# Exploring a nanobody interface, swap by swap

The target was a VOC domain-containing protein.

Target sequence: MKIACTHLWVHDQEVALKFWTEKVGMEVREDVSFPEEMGAFRWLTVGPPGQDDVSIVLMAVPGAPVMDESTREQVLDLTAKGFAGTVFLTTDDCQASYEQLSARGVEFTEPPNQMPYGIDSGFRDPSGNSVRLTQRTI

Starting nanobody, numbered sequentially along the chain: EVQLQASGGGLVQPGGSLRLSCAASGITVSDNYMSWYRQAPGKQREVVAMLNNDGKIKYQDSVEGRFTISRDMAKNTVYLQMNSLKPEDTAVYFCNALRPYYDPGLYWGQGTQVTVSS

Backbone model:
Amino acid sequence: MKIACTHLWVHDQEVALKFWTEKVGMEVREDVSFPEEMGAFRWLTVGPPGQDDVSIVLMAVPGAPVMDESTREQVLDLTAKGFAGTVFLTTDDCQASYEQLSARGVEFTEPPNQMPYGIDSGFRDPSGNSVRLTQRTI
Amino acid sequence: EVQLQASGGGLVQPGGSLRLSCAASGITVSDNYMSWYRQAPGKQREVVAMLNNDGKIKYQDSVEGRFTISRDMAKNTVYLQMNSLKPEDTAVYFCNALRPYYDPGLYWGQGTQVTVSS
């Protein structure tokens, strides 16, 4: 048994795609869609270079028939508040990664800080999902 | 397990016809968004024809009027009838299934080569 992918709820798939690829440095793996007139759906996956066996699905919060509008609105709201998901990333050099991502326009909520488990930092994606970026103590 | 078996490719002269087949197992073609894609050497994979679960169809502009996507629910198979073939239609053709609802996912078939040359 292997994890193939997991998903993040995103408010806007194109905004999320640009953030995760252009700012965070992930690669597009799959991007297949049907347009609005065909029953709109976009299967959009990204993943870090060199980690080809795992992907993150950047998934739009669906409407009917999957979720009624009240349920959909709750998911959008909880995601914006940071209660939907967290991505945990590791780096060989947290300070260097922090400087690089900040220069690309990522706003860190927590700059690199020493913790018992390593140097840790945090930011949010455009939909409100939390991201931890950690240089682990070996 | 989901499998998509694409077949029916070959060598044909300009102006000729081919019919591609995509036999599905592990899914029902009428419950999925079905598409044909193609990839020419050195180019990115591009969508050619789309057929949603309700039977609505859309084509790439360059093939509209020449290609026809259809399905046979009894055989659980999607087809691409390709008429008036041109050298620029030369590519590996792939079918895929996109499940948009409750258990979303994307499944690709193996490619079948279409070559249009004199």

Every effect described here comes from a computer's assessment of a predicted interface, so neither structures nor outcomes were measured.

## 1. L98P

The first mutant carried L98P in the binder's CDR3 loop, and predicted affinity fell sharply. The leucine had rested against the target's aromatic F34, F41 and W43, whereas the proline version could not be placed reliably on the target. Proline has less reach and restricts the backbone, so it may have both uncovered this patch and distorted the loop. L98 stayed.

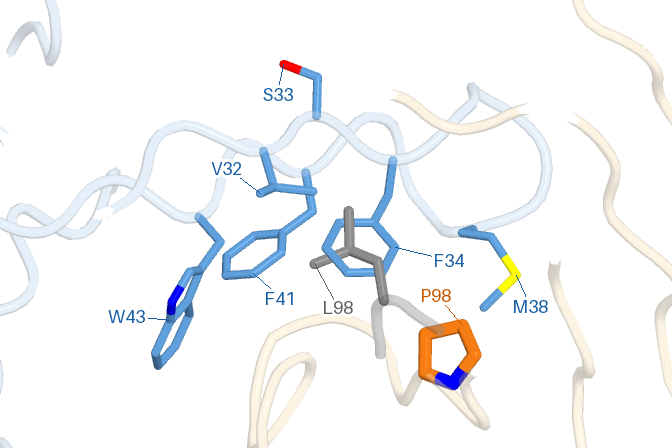
The L98P swap, with the old side chain in gray, the new one in orange, and target residues including F34, F41 and W43 in blue. Each close-up shows one of several predicted models, with close polar atoms joined by dashes; the text goes by what most predictions agree on, which may be fewer bonds.

## 2. Y33K

In CDR1, Y33K left predicted binding about the same. The tyrosine had packed against target F34 and G39 and hydrogen-bonded to the G39 backbone. Lysine still met F34 but bonded to the backbone of target M38, while binder Y37 picked up target V32. Its long carbon chain and hydrogen-bonding tip apparently made a fair substitute, but with nothing gained, the swap was not kept.

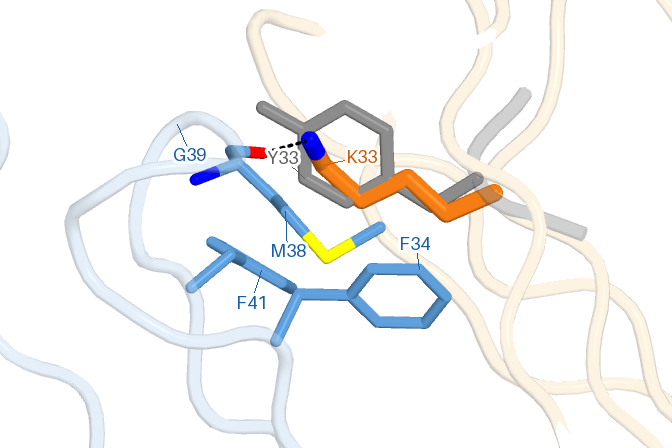
Y33K beside target F34, M38, G39 and F41.

## 3. S35I

The calculation strongly disfavored S35I, also in CDR1. The small serine had only grazed target F34, and with isoleucine no convincing complex emerged. A hydrophobic group can pair well with phenylalanine, but it needs room, and this position may have been too cramped for a branched side chain. The starting sequence remained the best design so far.

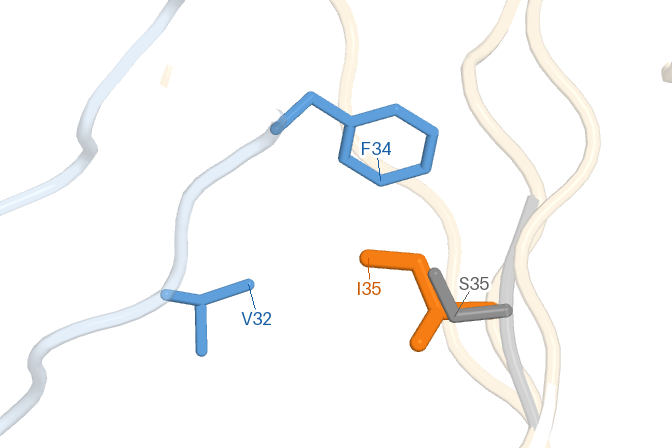
The S35I mutant laid onto the earlier design's pose, near target V32 and F34.

## 4. R99S

With R99S in CDR3, predicted binding improved. Neither arginine nor serine did more than brush target F41. The visible change was next door, where binder L98 gained packing against target V32 and S33 and lost it against F34. The benefit may therefore have been indirect, with the loop settling differently once the long, charged arginine was gone. This mutant became the best design so far.

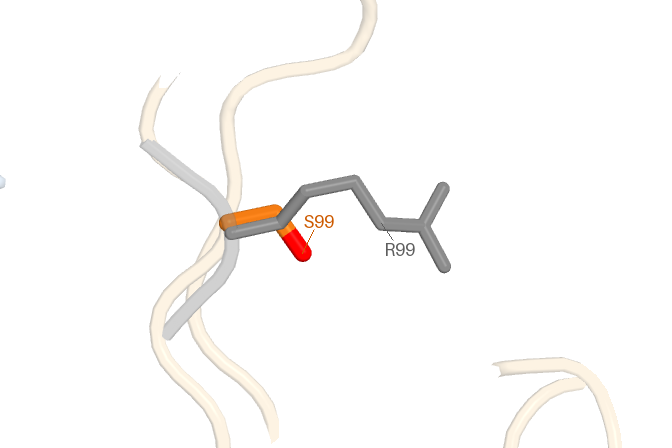
R99S, with no target residue close enough to be drawn.

## 5. Y33R

Adding the CDR1 swap Y33R to the S99 design greatly reduced predicted binding. Arginine retained the contact with target F34 and the hydrogen bond to the G39 backbone, and traded packing on G39 for F41. Elsewhere, binder W108 gained a hydrogen bond to target E30, but binder L98 lost target V32 and S33, and binder P104 lost target F41.

Since lysine had been tolerated in the starting design, positive charge alone seemed an unlikely cause. Arginine's broader tip may instead have disturbed the CDR3 packing. Y33 was retained.

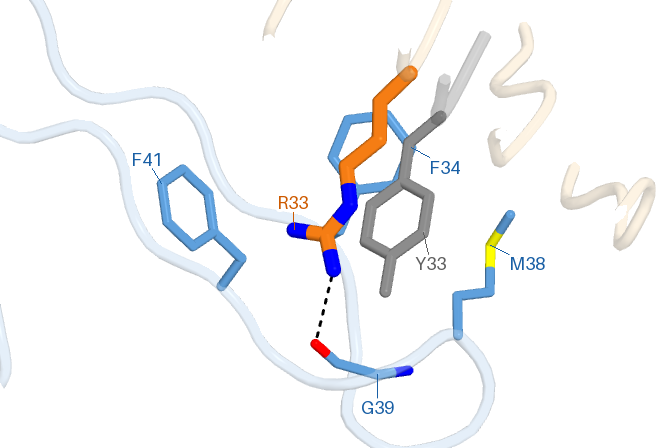
Y33R among target F34, M38, G39 and F41.

## 6. K58Y

The K58Y mutant, altered in CDR2, was predicted to bind far more weakly. Lysine had formed a salt bridge with target E37 while lying against M38. Tyrosine packed against target P35, E37 and M38 but had no charge to offer the glutamate. Binder Y33 also lost its hold on target G39, and binder N52 came away from target F34. New packing elsewhere seemingly could not repay these losses, and the swap was dropped.

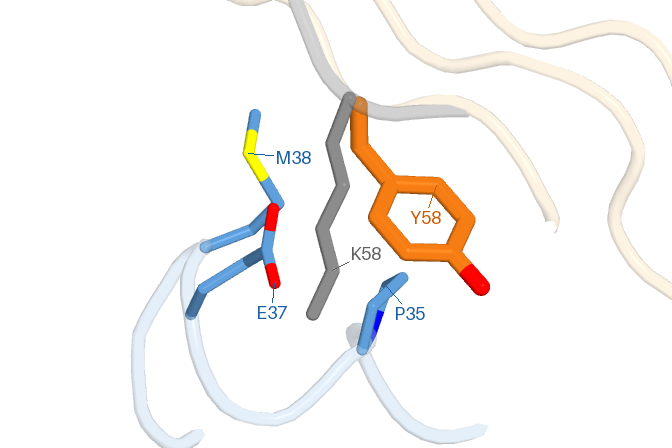
K58Y near target P35, E37 and M38, with the old binder laid onto the new pose.

## 7. S99L

Back in CDR3, S99L raised predicted affinity. Like serine, leucine made only glancing contact with target F41. Over in CDR2, binder M50 gained packing against target M38 as binder K56 lost it. These small shifts did not clearly explain the gain, although leucine might have supported a useful loop shape. The best design so far now carried L99.

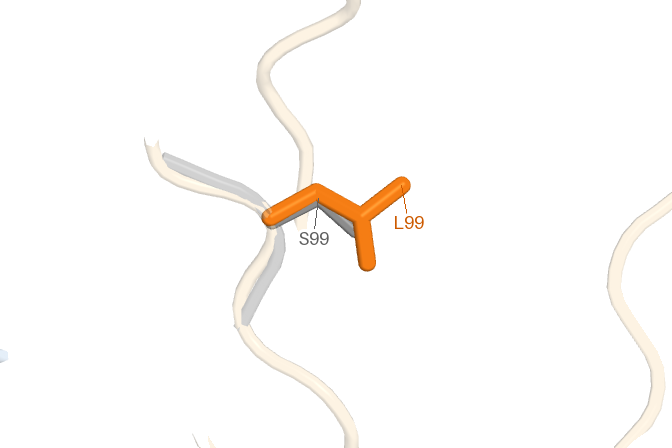
S99L, with no target residue near enough to appear.

## 8. M50T

Predicted binding dropped steeply with M50T in CDR2. Methionine had stretched across target F34, P35 and M38, a nonpolar cluster well suited to its long, flexible side chain. The threonine mutant had no dependable binding position. Being shorter, branched and more polar, threonine probably could not fill the same space, and M50 stayed.

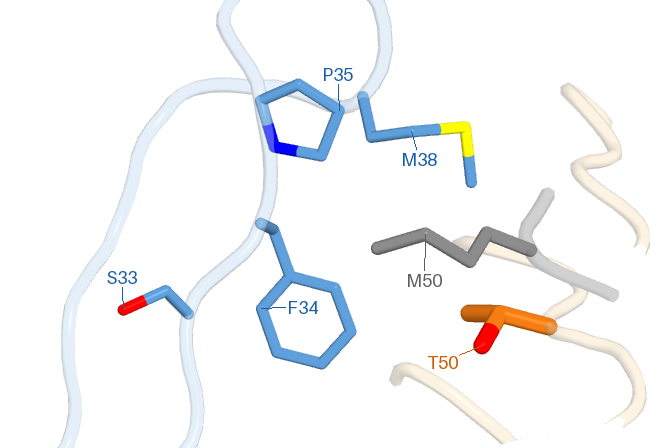
M50T alongside target S33, F34, P35 and M38.

## 9. I57D

The CDR2 swap I57D made no appreciable difference to predicted affinity. Both isoleucine and aspartate sat at the very edge of contact with target M38. Exchanging a hydrophobic group for a negative charge is a big chemical step, so the flat response suggested that this side chain contributed little to the interface. The swap was not carried forward.

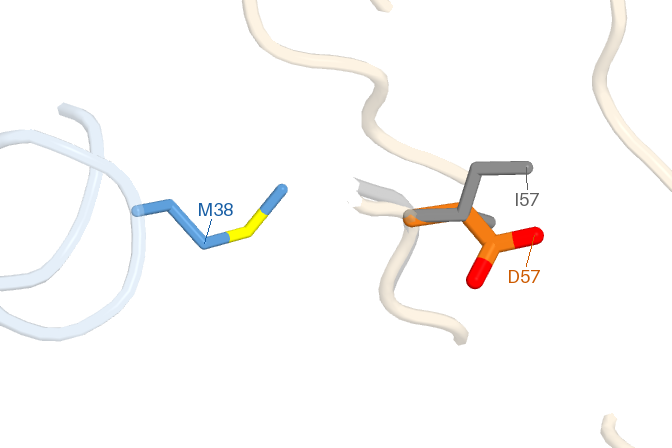
I57D and target M38.

## 10. K58H

K58H, in CDR2, was expected to hurt binding badly. Histidine packed against target P35 and M38 and offered E37 a hydrogen bond in place of lysine's salt bridge. Binder Y33 again lost its contacts with target G39, and binder L98 slipped off target V32.

Histidine is mostly uncharged at neutral pH. Together with the tyrosine result, this suggested that the site needed a positive charge on a flexible arm, and that a ring was a poor replacement. K58 remained.

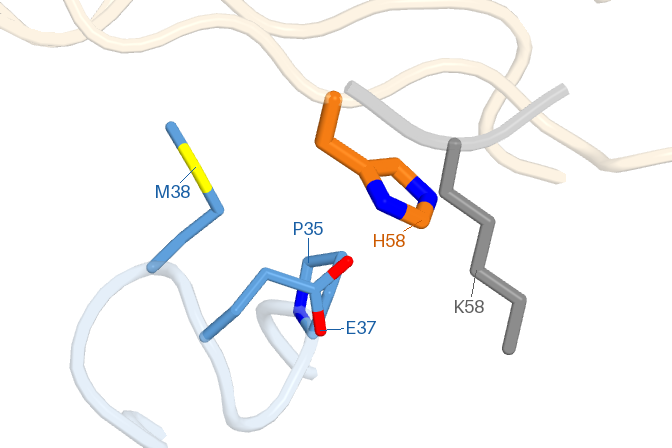
K58H next to target P35, E37 and M38.

## 11. L51I

Predicted binding was essentially unchanged by L51I in CDR2. Either side chain only skimmed target F34 and M38, and the other contacts held steady. Moving a branch point while preserving size and hydrophobicity probably altered little that the target could sense. The best design so far kept its leucine.

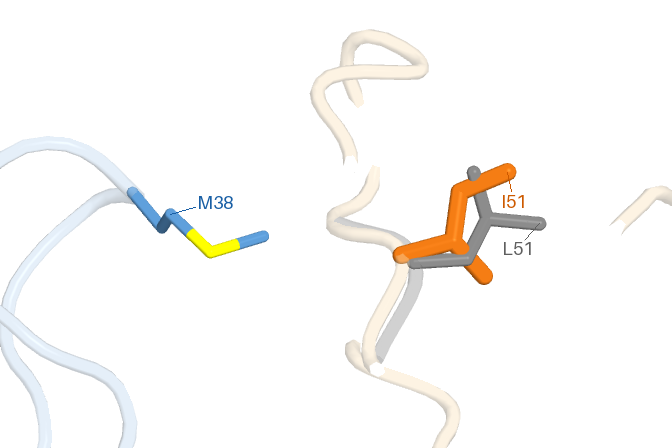
L51I shown with target M38.

## 12. L98I

The same exchange in CDR3, L98I, lowered predicted affinity. In the best design so far, L98 spanned target V32, S33, F34, F41 and W43, but isoleucine no longer reached S33 or W43. Packing on target M38 also passed from binder M50 to K56. Isoleucine branches closer to the backbone, a shape that may have fitted this surface of the target's strands less well. The swap was discarded.

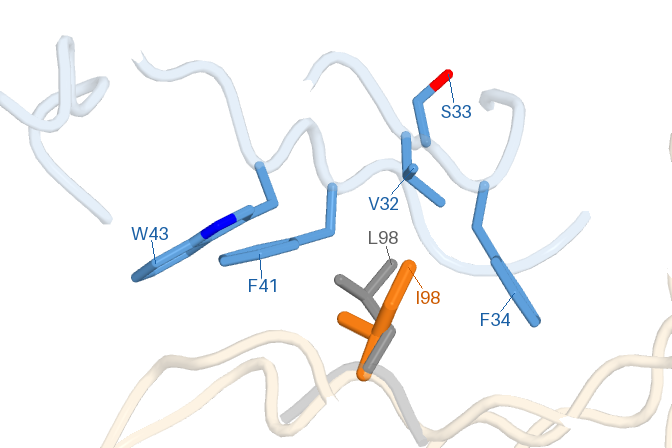
L98I against target V32, S33, F34, F41 and W43.

## 13. N52D

N52D in CDR2 was heavily disfavored by the calculation. Asparagine had leaned on target F34 and hydrogen-bonded to the backbone of target M38, while aspartate left the complex without a trustworthy arrangement. The two are nearly the same size, but aspartate lacks the amide's hydrogen-bond donor and brings a negative charge toward the target loop bearing E37. Either difference could have been responsible. N52 was kept.

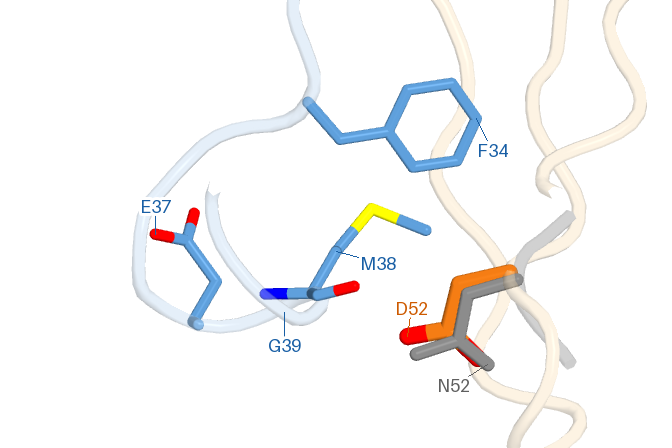
The N52D mutant laid onto the earlier design's pose, with target F34, E37, M38 and G39.

## 14. L98M

With L98M in CDR3, the nanobody was predicted to bind more weakly. Methionine preserved leucine's contacts with target V32, S33, F34 and F41 but missed W43. Binder P104 also lost target F41, and binder K56 replaced M50 against target M38. Isoleucine had missed W43 too, hinting that hydrophobicity was not enough and that leucine's fit against the tryptophan mattered. L98 stayed in place.

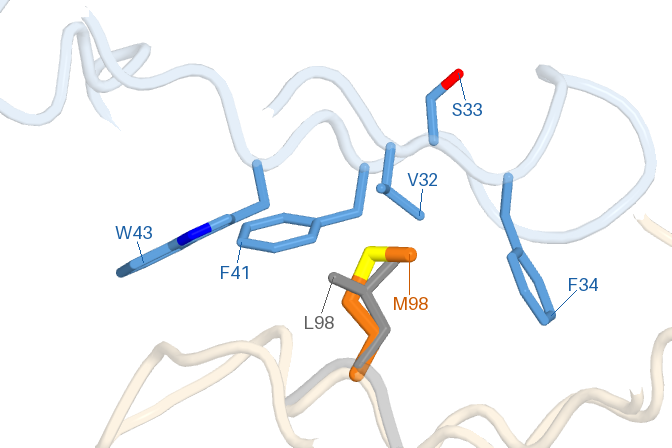
L98M facing target V32, S33, F34, F41 and W43.

## 15. K56R

Predicted affinity held roughly level with K56R in CDR2. By this stage, the lysine made only marginal contact with target E37 and M38. Arginine hydrogen-bonded to the E37 backbone and packed against M38, but binder M50 lost its own contact with that methionine. The gains and the loss may have cancelled out, and the swap was not adopted.

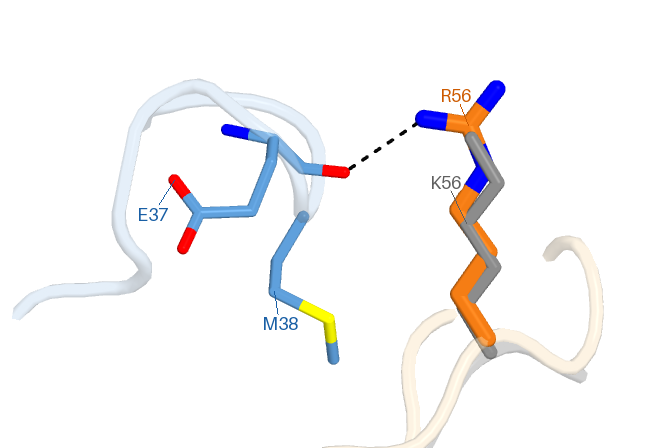
K56R beside target E37 and M38.

## 16. P100W

The CDR3 swap P100W caused a large fall in predicted binding. Proline had sat against the ring of target F41, and with tryptophan the calculation could not settle on a bound arrangement. Proline is compact and stiffens a loop, so the swap may have crowded the interface, loosened CDR3, or both. That could also have unseated binder Y101 and Y102, which had met the target loop at P65 and V66. P100 was retained.

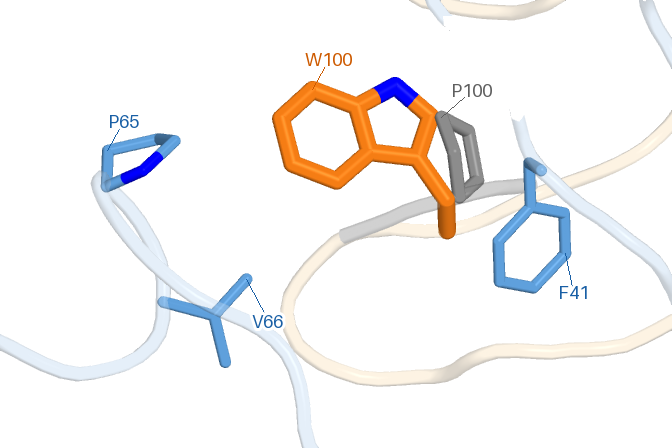
P100W with target F41, P65 and V66.

## 17. K56I

In CDR2, K56I reduced predicted binding by a wide margin. Isoleucine, like lysine, scarcely met target E37 and M38, so the local contacts offered no explanation, although binder L98 did lose target V32 and S33. Given that arginine was tolerated, a flexible, positively charged side chain near the acidic E37 may have been useful even without close contact. The lysine stayed.

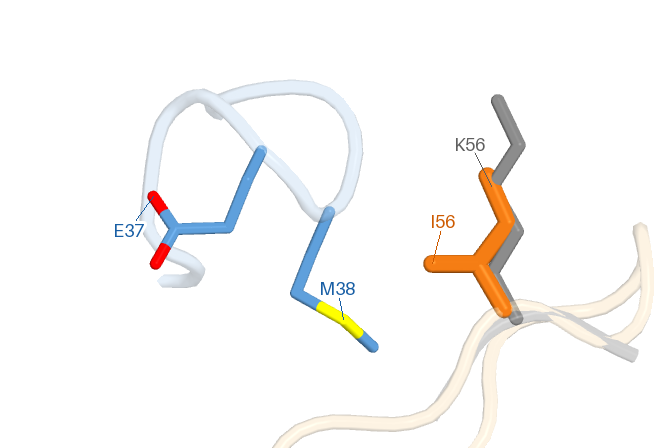
K56I near target E37 and M38, with the old binder laid onto the new pose.

## 18. Y33R

The CDR1 swap Y33R was made again, now alongside L99, and predicted affinity once more fell sharply. Here tyrosine had packed against target F34, G39 and F41 and hydrogen-bonded to the G39 backbone. This time the arginine mutant could not be positioned with any confidence. Its poor showing with either serine or leucine at binder position 99 pointed to a mismatch of arginine itself, and Y33 was kept.

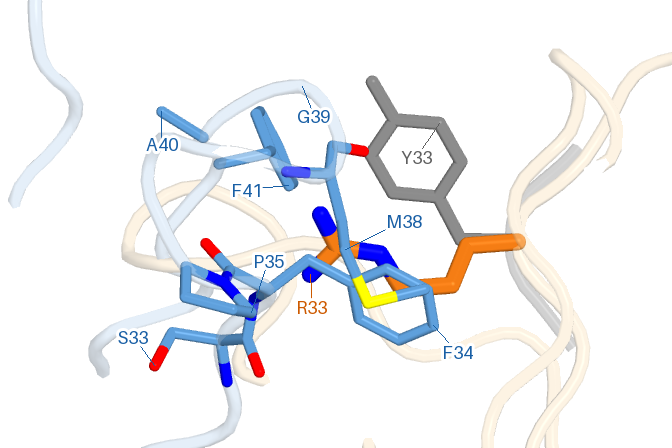
The Y33R mutant laid onto the earlier design's pose, with target residues including F34, M38, G39 and F41.

## The final design and what this target wants

The best design overall differed from the start only by R99L, reached through R99S and then S99L. It was predicted to bind more tightly than the starting nanobody, and its interface was modelled with confidence.

Final sequence: EVQLQASGGGLVQPGGSLRLSCAASGITVSDNYMSWYRQAPGKQREVVAMLNNDGKIKYQDSVEGRFTISRDMAKNTVYLQMNSLKPEDTAVYFCNALLPYYDPGLYWGQGTQVTVSS

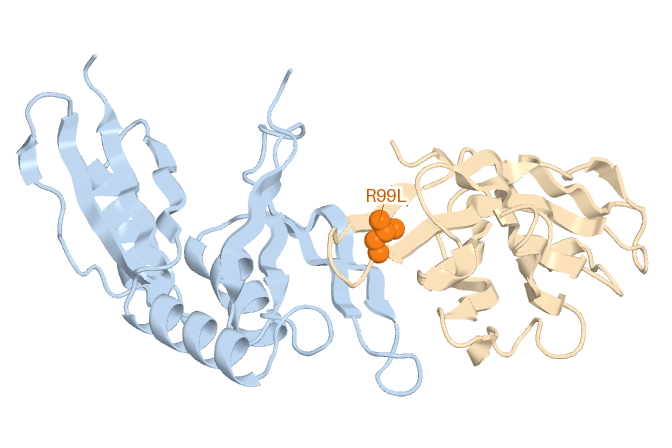
The whole final complex, with the target in pale blue, the binder in pale orange and the changed side chain, L99, as orange spheres.

The predictions favored closely fitted nonpolar side chains over the target's V32, F34, F41 and W43. Binder L98 covered this patch and outperformed isoleucine, methionine and especially proline. Around it, binder P100 lay against target F41, where a bulky tryptophan was disfavored. The rest of the CDR3 interface was never varied: P104 met target F41 and M59, L106 met target E30, V32 and W43, and Y101 and Y102 reached target P65 and V66.

Along the target's stretch from F34 to G39, the calculation preferred packing combined with specific polar partners. On the binder, that meant a long hydrophobic M50, a neutral amide at N52 for the backbone hydrogen bond, and a positive K58 to pair with target E37. Threonine at 50, aspartate at 52, and tyrosine or histidine at 58 were all costly. Binder position 33 accepted tyrosine or, in the starting design, lysine, but not arginine.

Binder positions with little direct contact mattered too. The swaps at 51 and 57 were neutral, but the predictions favored a small serine at 35 and lysine or arginine at 56, with isoleucine to be avoided at both. The only predicted gains came from leaving the main contacts' side chains alone and changing neighboring position 99, where serine was favored over arginine, and leucine over serine.